The target is a tail fiber assembly protein from Chromobacterium, possibly a single domain of it.

Target sequence: MEQQITEQLVAGFREAQLRELRQRRDVLLRACDWTQMADVVLTEEQKAAWQTYRKALRDLPETTVNLDKVAWPTAPTPSR

Starting minibinder sequence: SKEMIKILAKIINTLANIVLTLISIINDLQDEADRAGDEEATEILDEIRDLLYKAKDAIKEAIEAIKKKEEAENQ

This is the structural model for those sequences.
Amino acid sequence: MEQQITEQLVAGFREAQLRELRQRRDVLLRACDWTQMADVVLTEEQKAAWQTYRKALRDLPETTVNLDKVAWPTAPTPSR
Amino acid sequence: SKEMIKILAKIINTLANIVLTLISIINDLQDEADRAGDEEATEILDEIRDLLYKAKDAIKEAIEAIKKKEEAENQ
Repeated sequence: MEQQITEQLVAGFREAQLRELRQRRDVLLRACDWTQMADVVLTEEQKAAWQTYRKALRDLPETTVNLDKVAWPTAPTPSR
Repeated sequence: SKEMIKILAKIINTLANIVLTLISIINDLQDEADRAGDEEATEILDEIRDLLYKAKDAIKEAIEAIKKKEEAENQ
């Protein structure tokens, strides 16, 4: 069974894109892990905003239709 | 020719792996720069990532061109 050369190239590129997306997603989640600690000093509104952001990040591999145009969510309080 | 398609695909596959690996390295370095509070390093890493994403887009365009060439030669 022969597969066209470009079909393998496209599939490999898509797999590499998805791997990179997950890695960046994990970096962004680690950067805001502090917001999820039980003793963090945040208002309920702030907590909800961070949870929404983190959920959008976690869902990104499933919600991204075009791996060439990933819609990265914006953090409620950007890192300094 | 079929041999030319193989050569082009090998070149672009190698380039794609290099670019995406560099993006992965940049992401890890971003994490380190953020922990150190090094704003200048963070800005430089952001600029490098933007360049690598542009290279990634160009690689995708090249893949489509190679695919189009393969389809034309199979007619």

Every structure and every effect on binding described here is predicted by computation, not measured.

The first trial makes Ile66Val in the binder's second helix, and predicted binding is stronger. The starting design has no reliable placement on the target, whereas this one settles with Val66 against target Leu9. Valine is a methylene group smaller and may fit that hydrophobic surface more easily, though there is no earlier interface to compare. This design becomes the parent, the running best on which further mutations are made.

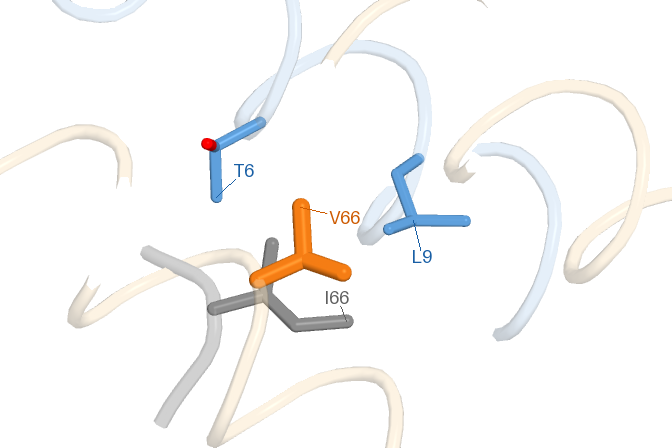
Ile66Val beside target Thr6 and Leu9, with the old side chain in gray, the new one in orange and target residues in blue. The close-ups each come from a single predicted structure, whose polar contacts are dashed; the discussion ignores those that don't recur across predictions.

Trial 2 combines Lys2Arg+Asp31Ala+Ile63Arg. Predicted binding is much weaker, and the binder no longer docks convincingly. In the parent, Lys2 only grazes target Met1 and Ile5, and Asp31 only grazes target Val27, but Ile63 lies against target Leu9 and Phe13. A charged arginine on that nonpolar patch is the likeliest cause, although the three mutations cannot be separated.

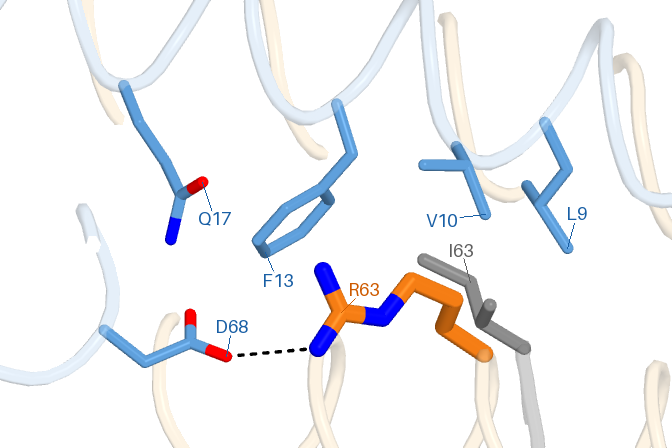
Ile63Arg with target Leu9, Val10, Phe13, Gln17 and Asp68.

With Lys6Arg+Leu20Lys+Lys60Gly, trial 3 gives weaker predicted binding and an uncertain placement. All three positions touch the target in the parent: Lys6 meets its Ile5, Leu20 covers its Ala16, Gln17 and Glu20, and Lys60 leans on its Phe13 while forming a salt bridge to its Asp68. Glycine removes that bridge and tends to loosen a helix, and lysine brings a charge where leucine offered hydrocarbon. Either could contribute.

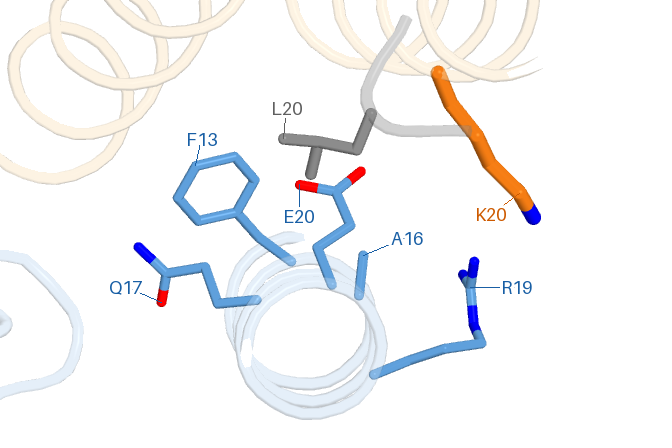
Leu20Lys with target Phe13, Ala16, Gln17, Arg19 and Glu20.

Trial 4 tests Glu70Leu, near the end of the second helix, and predicted binding is essentially unchanged. The glutamate rests on target Thr6 and hydrogen bonds to both its side chain and its backbone. Leucine gives up those bonds but lies against target Glu2 and Ile5, while binder Asn13 gains contact with target Leu9. The new packing seems to offset the lost polar contacts, and the parent is retained.

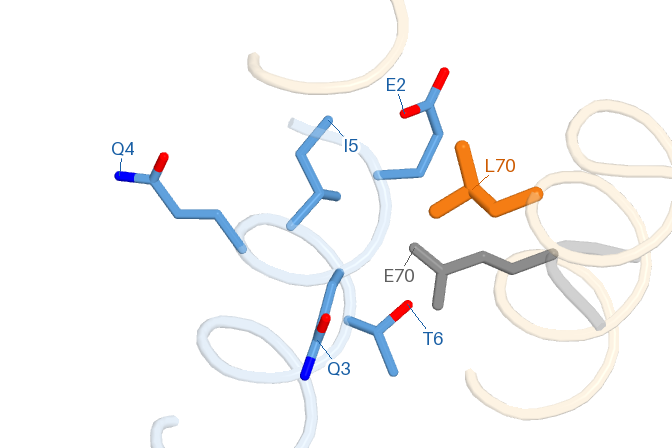
Glu70Leu beside target residues Glu2 through Thr6.

In trial 5, Leu20Lys is made alone, and predicted binding becomes much weaker. Replacing the leucine that covers target Ala16, Gln17 and Glu20 is enough to leave the complex without a dependable arrangement. One might expect lysine to pair with target Glu20, but the site appears to need nonpolar bulk more than a complementary charge.

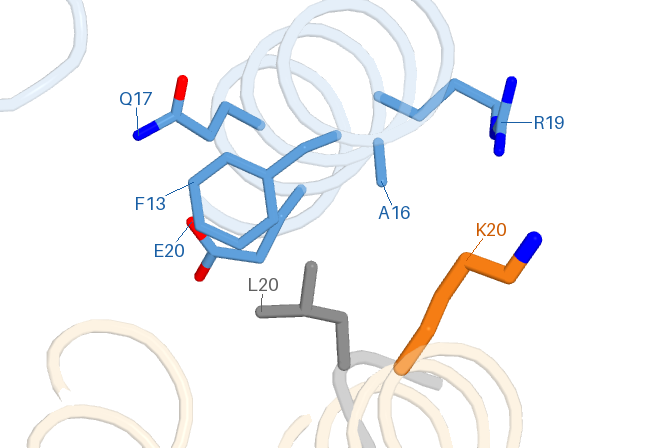
Leu20Lys among target Phe13, Ala16, Gln17, Arg19 and Glu20.

Glu70Phe, in trial 6, leaves predicted binding about where it was. The ring keeps contact with target Thr6 but cannot make the glutamate's hydrogen bonds. Binder Asn13 again picks up target Leu9, while binder Ile5 loses touch with target Ile5. Position 70 thus tolerates two quite different hydrophobic side chains without profiting from either, and Glu70 stays.

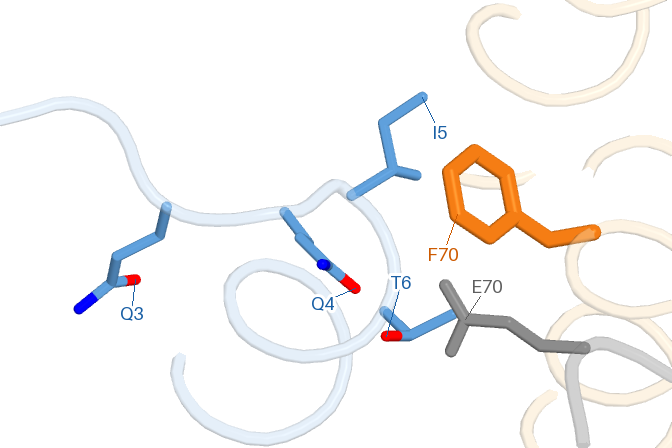
Glu70Phe with target Gln3, Gln4, Ile5 and Thr6.

Trial 7 introduces Asn74Gly at the binder's penultimate residue. Predicted binding is weaker, and the docking becomes unreliable. Asn74 only brushes target Gln3, so its contacts hardly explain the loss. Glycine may fray the end of the helix that carries Val66 and Glu70.

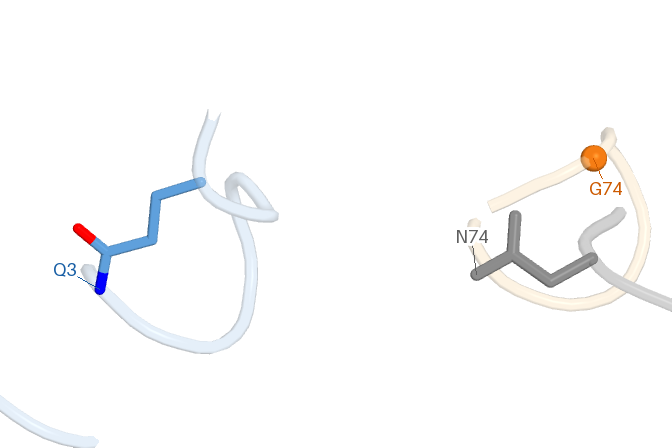
Asn74Gly near target Gln3.

The mutation in trial 8 is Leu20Ile, which makes predicted binding weaker. The parent's contacts with target Ala16, Gln17 and Glu20 give way to a poorly defined complex. Isoleucine matches leucine in size and hydrophobicity but branches closer to the backbone, so shape probably matters at this position as well as nonpolar character.

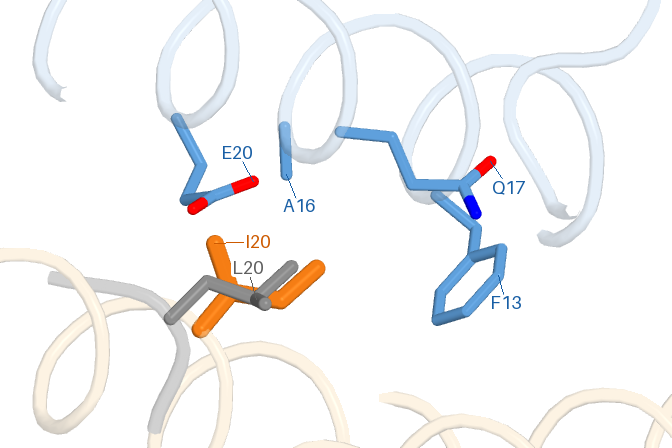
Leu20Ile with target Phe13, Ala16, Gln17 and Glu20.

Trial 9 makes Gln30Ala in the first helix, and predicted binding comes out stronger. Neither side chain has a persistent contact with the target, and the contact gained is far away, between binder Glu70 and target Ile5. The effect is presumably indirect, perhaps because alanine favors a helical backbone. Ala30 is carried forward in the new parent.

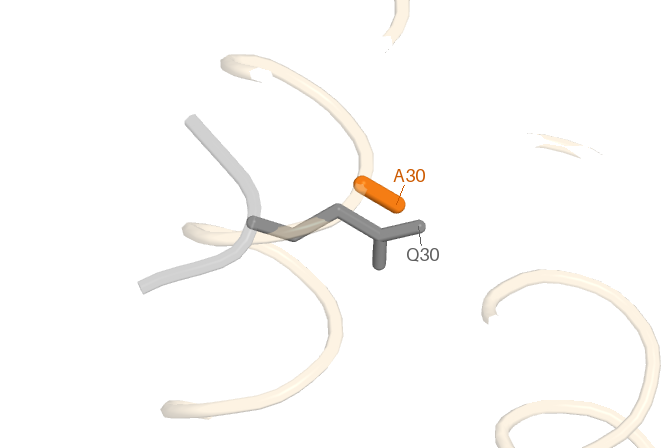
Gln30Ala, with no target residue near enough to be drawn.

For Ile63Thr+Val66Ser+Glu70Ser, in trial 10, predicted binding is much weaker and no trustworthy complex emerges. These residues form a stripe along the second helix. In the current parent, Ile63 contacts target Leu9 and Phe13, Val66 contacts target Thr6, and Glu70 lies along target Gln4 to Thr6, hydrogen bonding to the backbone of the latter two and the Thr6 side chain. Small hydroxyl-bearing residues probably strip too much surface from the stripe, though no single one can be blamed.

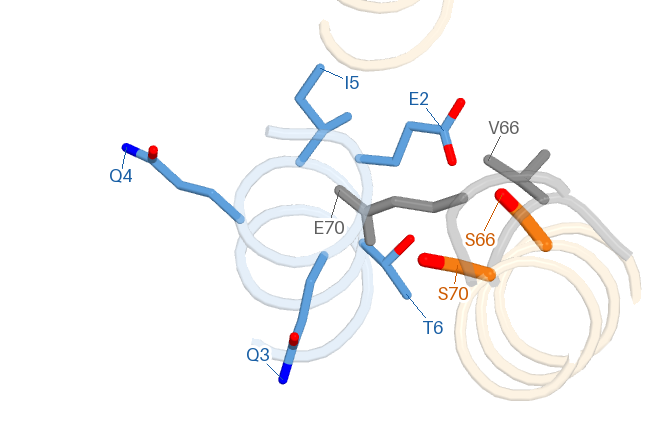
Glu70Ser and Val66Ser with target residues Glu2 through Thr6.

Trial 11, Ile12Thr, yields much weaker predicted binding. Ile12 sits against target Leu9 from the first helix, and with threonine the binder loses its defined position. Threonine keeps the branching but is smaller and polar, which suggests that target Leu9 needs a properly hydrophobic partner here.

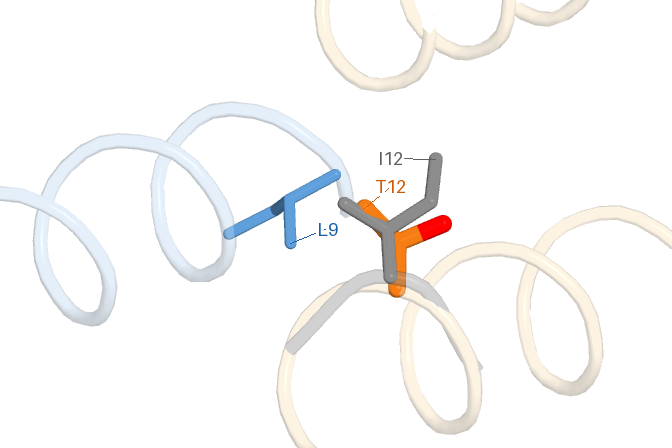
Ile12Thr next to target Leu9.

Trial 12 brings together Lys2Arg+Asn27Ser+Ile59Thr, and predicted binding is much weaker, with no clear docking. In the parent, Lys2 rests on target Ile5, Asn27 skims target Glu20 and Arg24, and Ile59 presses against target Phe13. Ile59Thr resembles the preceding trial in making a hydrophobic contact polar, so it is a natural suspect. However, Lys2Arg has now appeared in two heavily weakened designs and cannot be cleared.

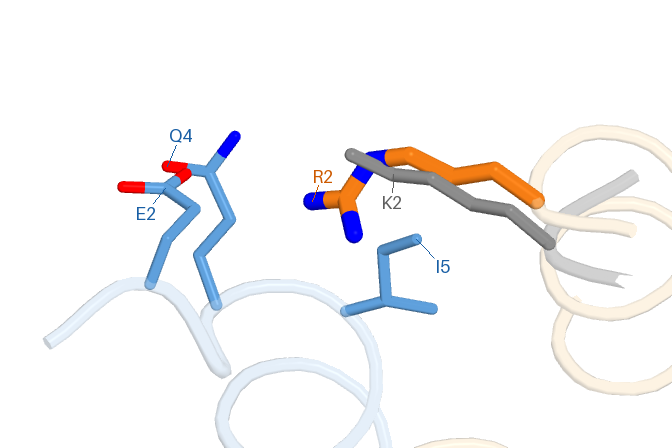
Lys2Arg near target Glu2, Gln4 and Ile5.

With Leu20Phe in trial 13, predicted binding is stronger. In the current parent, leucine reaches target Phe13, Ala16, Gln17 and Glu20, and phenylalanine touches the same residues. The gain therefore seems to come from covering that patch better, with a broad ring against the small alanine and near the target's own aromatic ring. This fits the results with lysine and isoleucine, which are respectively charged and branched near the backbone. Phe20 joins the parent.

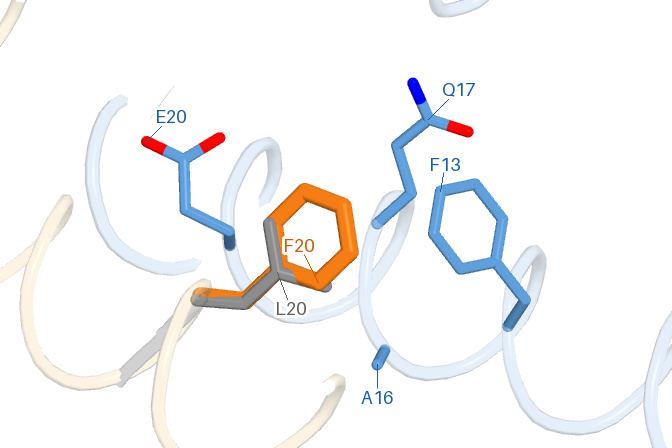
Leu20Phe with target Phe13, Ala16, Gln17 and Glu20.

Trial 14 tries Asn13Tyr, and predicted binding turns much weaker. Asparagine lightly touches target Leu9, Gly12 and Phe13. Tyrosine makes firmer contact with that leucine, but binder Ala16 loses target Phe13 and binder Asn17 loses its hydrogen bond to target Arg19. Binder Asp31 switches its salt bridge from target Arg24 to target Arg30, while binder Arg35 and Arg49 come near the like charges of target Arg30 and Arg24, respectively. The ring seems too bulky for this spot, shifting the helix along its length.

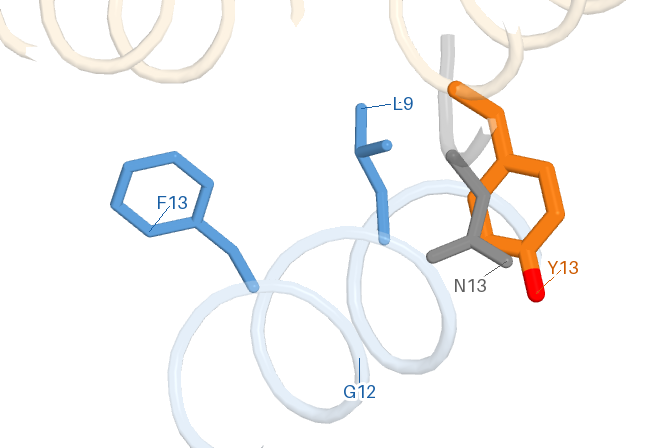
Asn13Tyr with target Leu9, Gly12 and Phe13.

Lys2Met+Ile5Val+Asn27Gln, in trial 15, makes little difference to predicted binding. Met2 has a lighter touch on target Ile5 than the lysine has, and Val5 preserves the binder's contact with that same residue. Gln27 stays against target Arg24 but lacks the asparagine's hydrogen bond to target Glu20. These outlying positions appear forgiving, unless the effects cancel, and the parent stands.

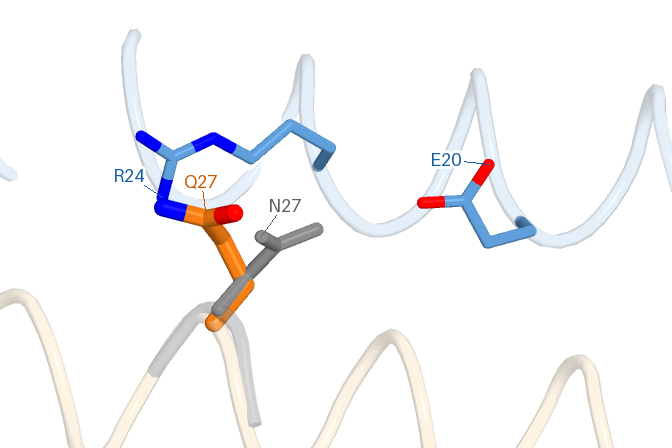
Asn27Gln with target Glu20 and Arg24.

Trial 16 makes Asp28Asn, and the result is stronger predicted binding. Aspartate just brushes target Val27, and asparagine just brushes both Val27 and Arg24 of the target. Such faint contacts do not account for the gain, although a neutral amide may sit more comfortably near the valine than a charge does. Asn28 is kept.

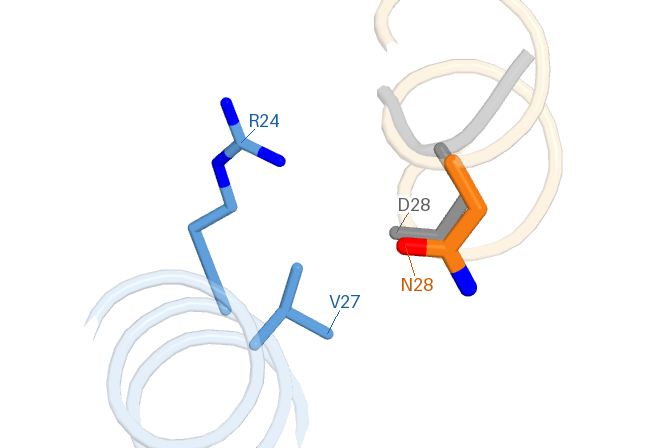
Asp28Asn near target Arg24 and Val27.

In trial 17, Ser24Ala has no appreciable effect on predicted binding. Serine hydrogen bonds to target Gln23, whereas alanine makes only glancing contact with target Glu20 and Gln23. The bond may be worth little because water can satisfy both partners, or alanine's helical preference may compensate. The parent keeps Ser24.

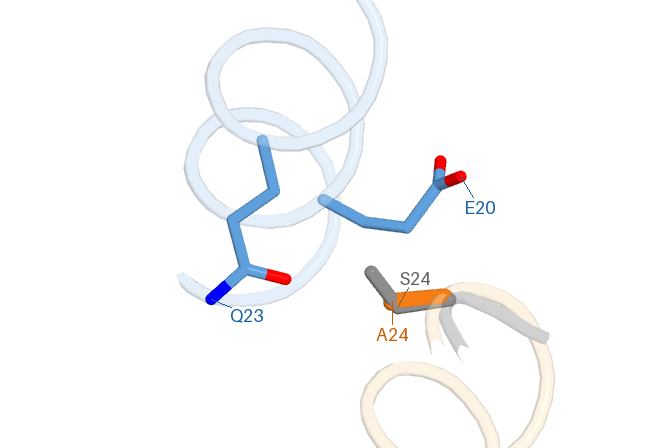
Ser24Ala with target Glu20 and Gln23.

Trial 18 combines Ile5Leu+Asn13Leu+Thr21Asp, giving stronger predicted binding. Leu5 maintains the contact with target Ile5. Leu13 settles onto target Gly12, which the asparagine only skirts; a glycine leaves a shallow hollow on a helix, and leucine may fill it without the crowding inferred for tyrosine. Asp21 forms a salt bridge to target Arg19, where threonine has no lasting contact. Meanwhile, binder Glu70 gains a hydrogen bond to the backbone of target Gln4 and loses its packing against target Thr6. The credit cannot be divided among the mutations, and all three enter the parent.

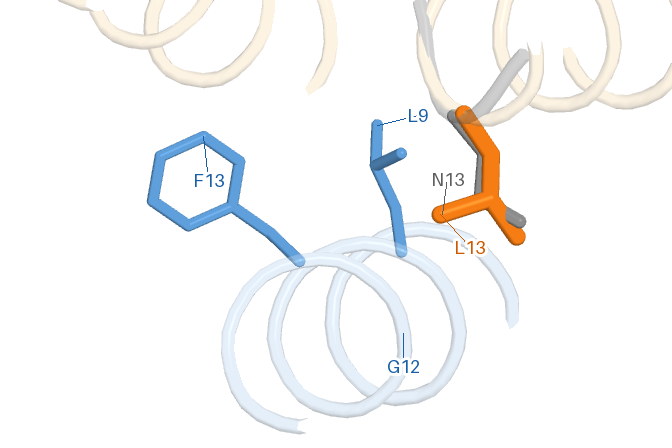
Asn13Leu with target Leu9, Gly12 and Phe13.

Trial 19 tests Lys2Leu+Asp21Ser+Ser24Ala, and predicted binding holds about level. Leu2, like the lysine, scarcely reaches target Ile5. Ser21 gives up the salt bridge to target Arg19, and Ala24 again gives up the hydrogen bond to target Gln23. Neither polar contact looks essential, which hints that the previous gain owes more to the leucines, though no variant isolates them. The parent is unchanged.

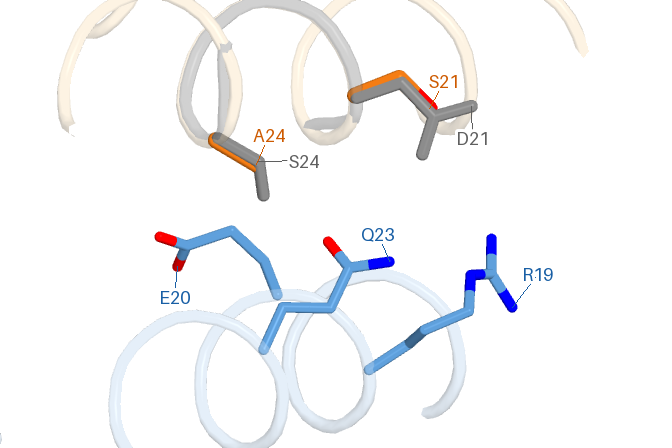
Ser24Ala and Asp21Ser with target Arg19, Glu20 and Gln23.

The best design overall is the one from trial 18, carrying Ile5Leu+Asn13Leu+Leu20Phe+Thr21Asp+Asp28Asn+Gln30Ala+Ile66Val. Its predicted binding is much stronger than that of the starting design, and its interface is modelled with confidence.

Final sequence: SKEMLKILAKIILTLANIVFDLISIINNLADEADRAGDEEATEILDEIRDLLYKAKDAIKEAIEAVKKKEEAENQ

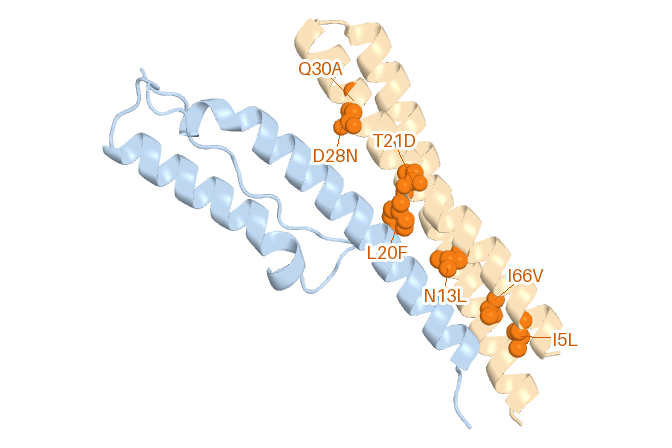
The whole final complex, with the target in pale blue, the binder in pale orange and side chains that differ from the start as orange spheres.

For this target, the predictions favor a binder whose two helices enclose the nonpolar face running through target Ile5, Leu9, Gly12, Phe13 and Ala16. Target Leu9 is met by binder Ala9, Ile12, Ile63 and Val66, and target Phe13 by binder Ala16, Phe20, Ile59 and Ile63, along with the stems of Lys56 and Lys60. This core is best kept hydrophobic, with isoleucine at 12, valine at 66 and an aromatic ring at 20. Leucine suits position 13, opposite the target's glycine, and aliphatic side chains suit position 5.

Polar contacts surround that core in the model. Binder Lys56 and Lys60 pair with target Asp68, binder Asp31 pairs with target Arg24, and binder Asn17 hydrogen bonds to target Arg19, though none is mutated on its own. The polar contacts at binder positions 21, 24, 27 and 70 can be given up at little predicted cost, and neutral Asn28 and Ala30 are favored despite little or no contact. The predictions argue against polar or charged replacements in the core, isoleucine at 20, a side chain as bulky as tyrosine at 13, and glycine near the end of the second helix.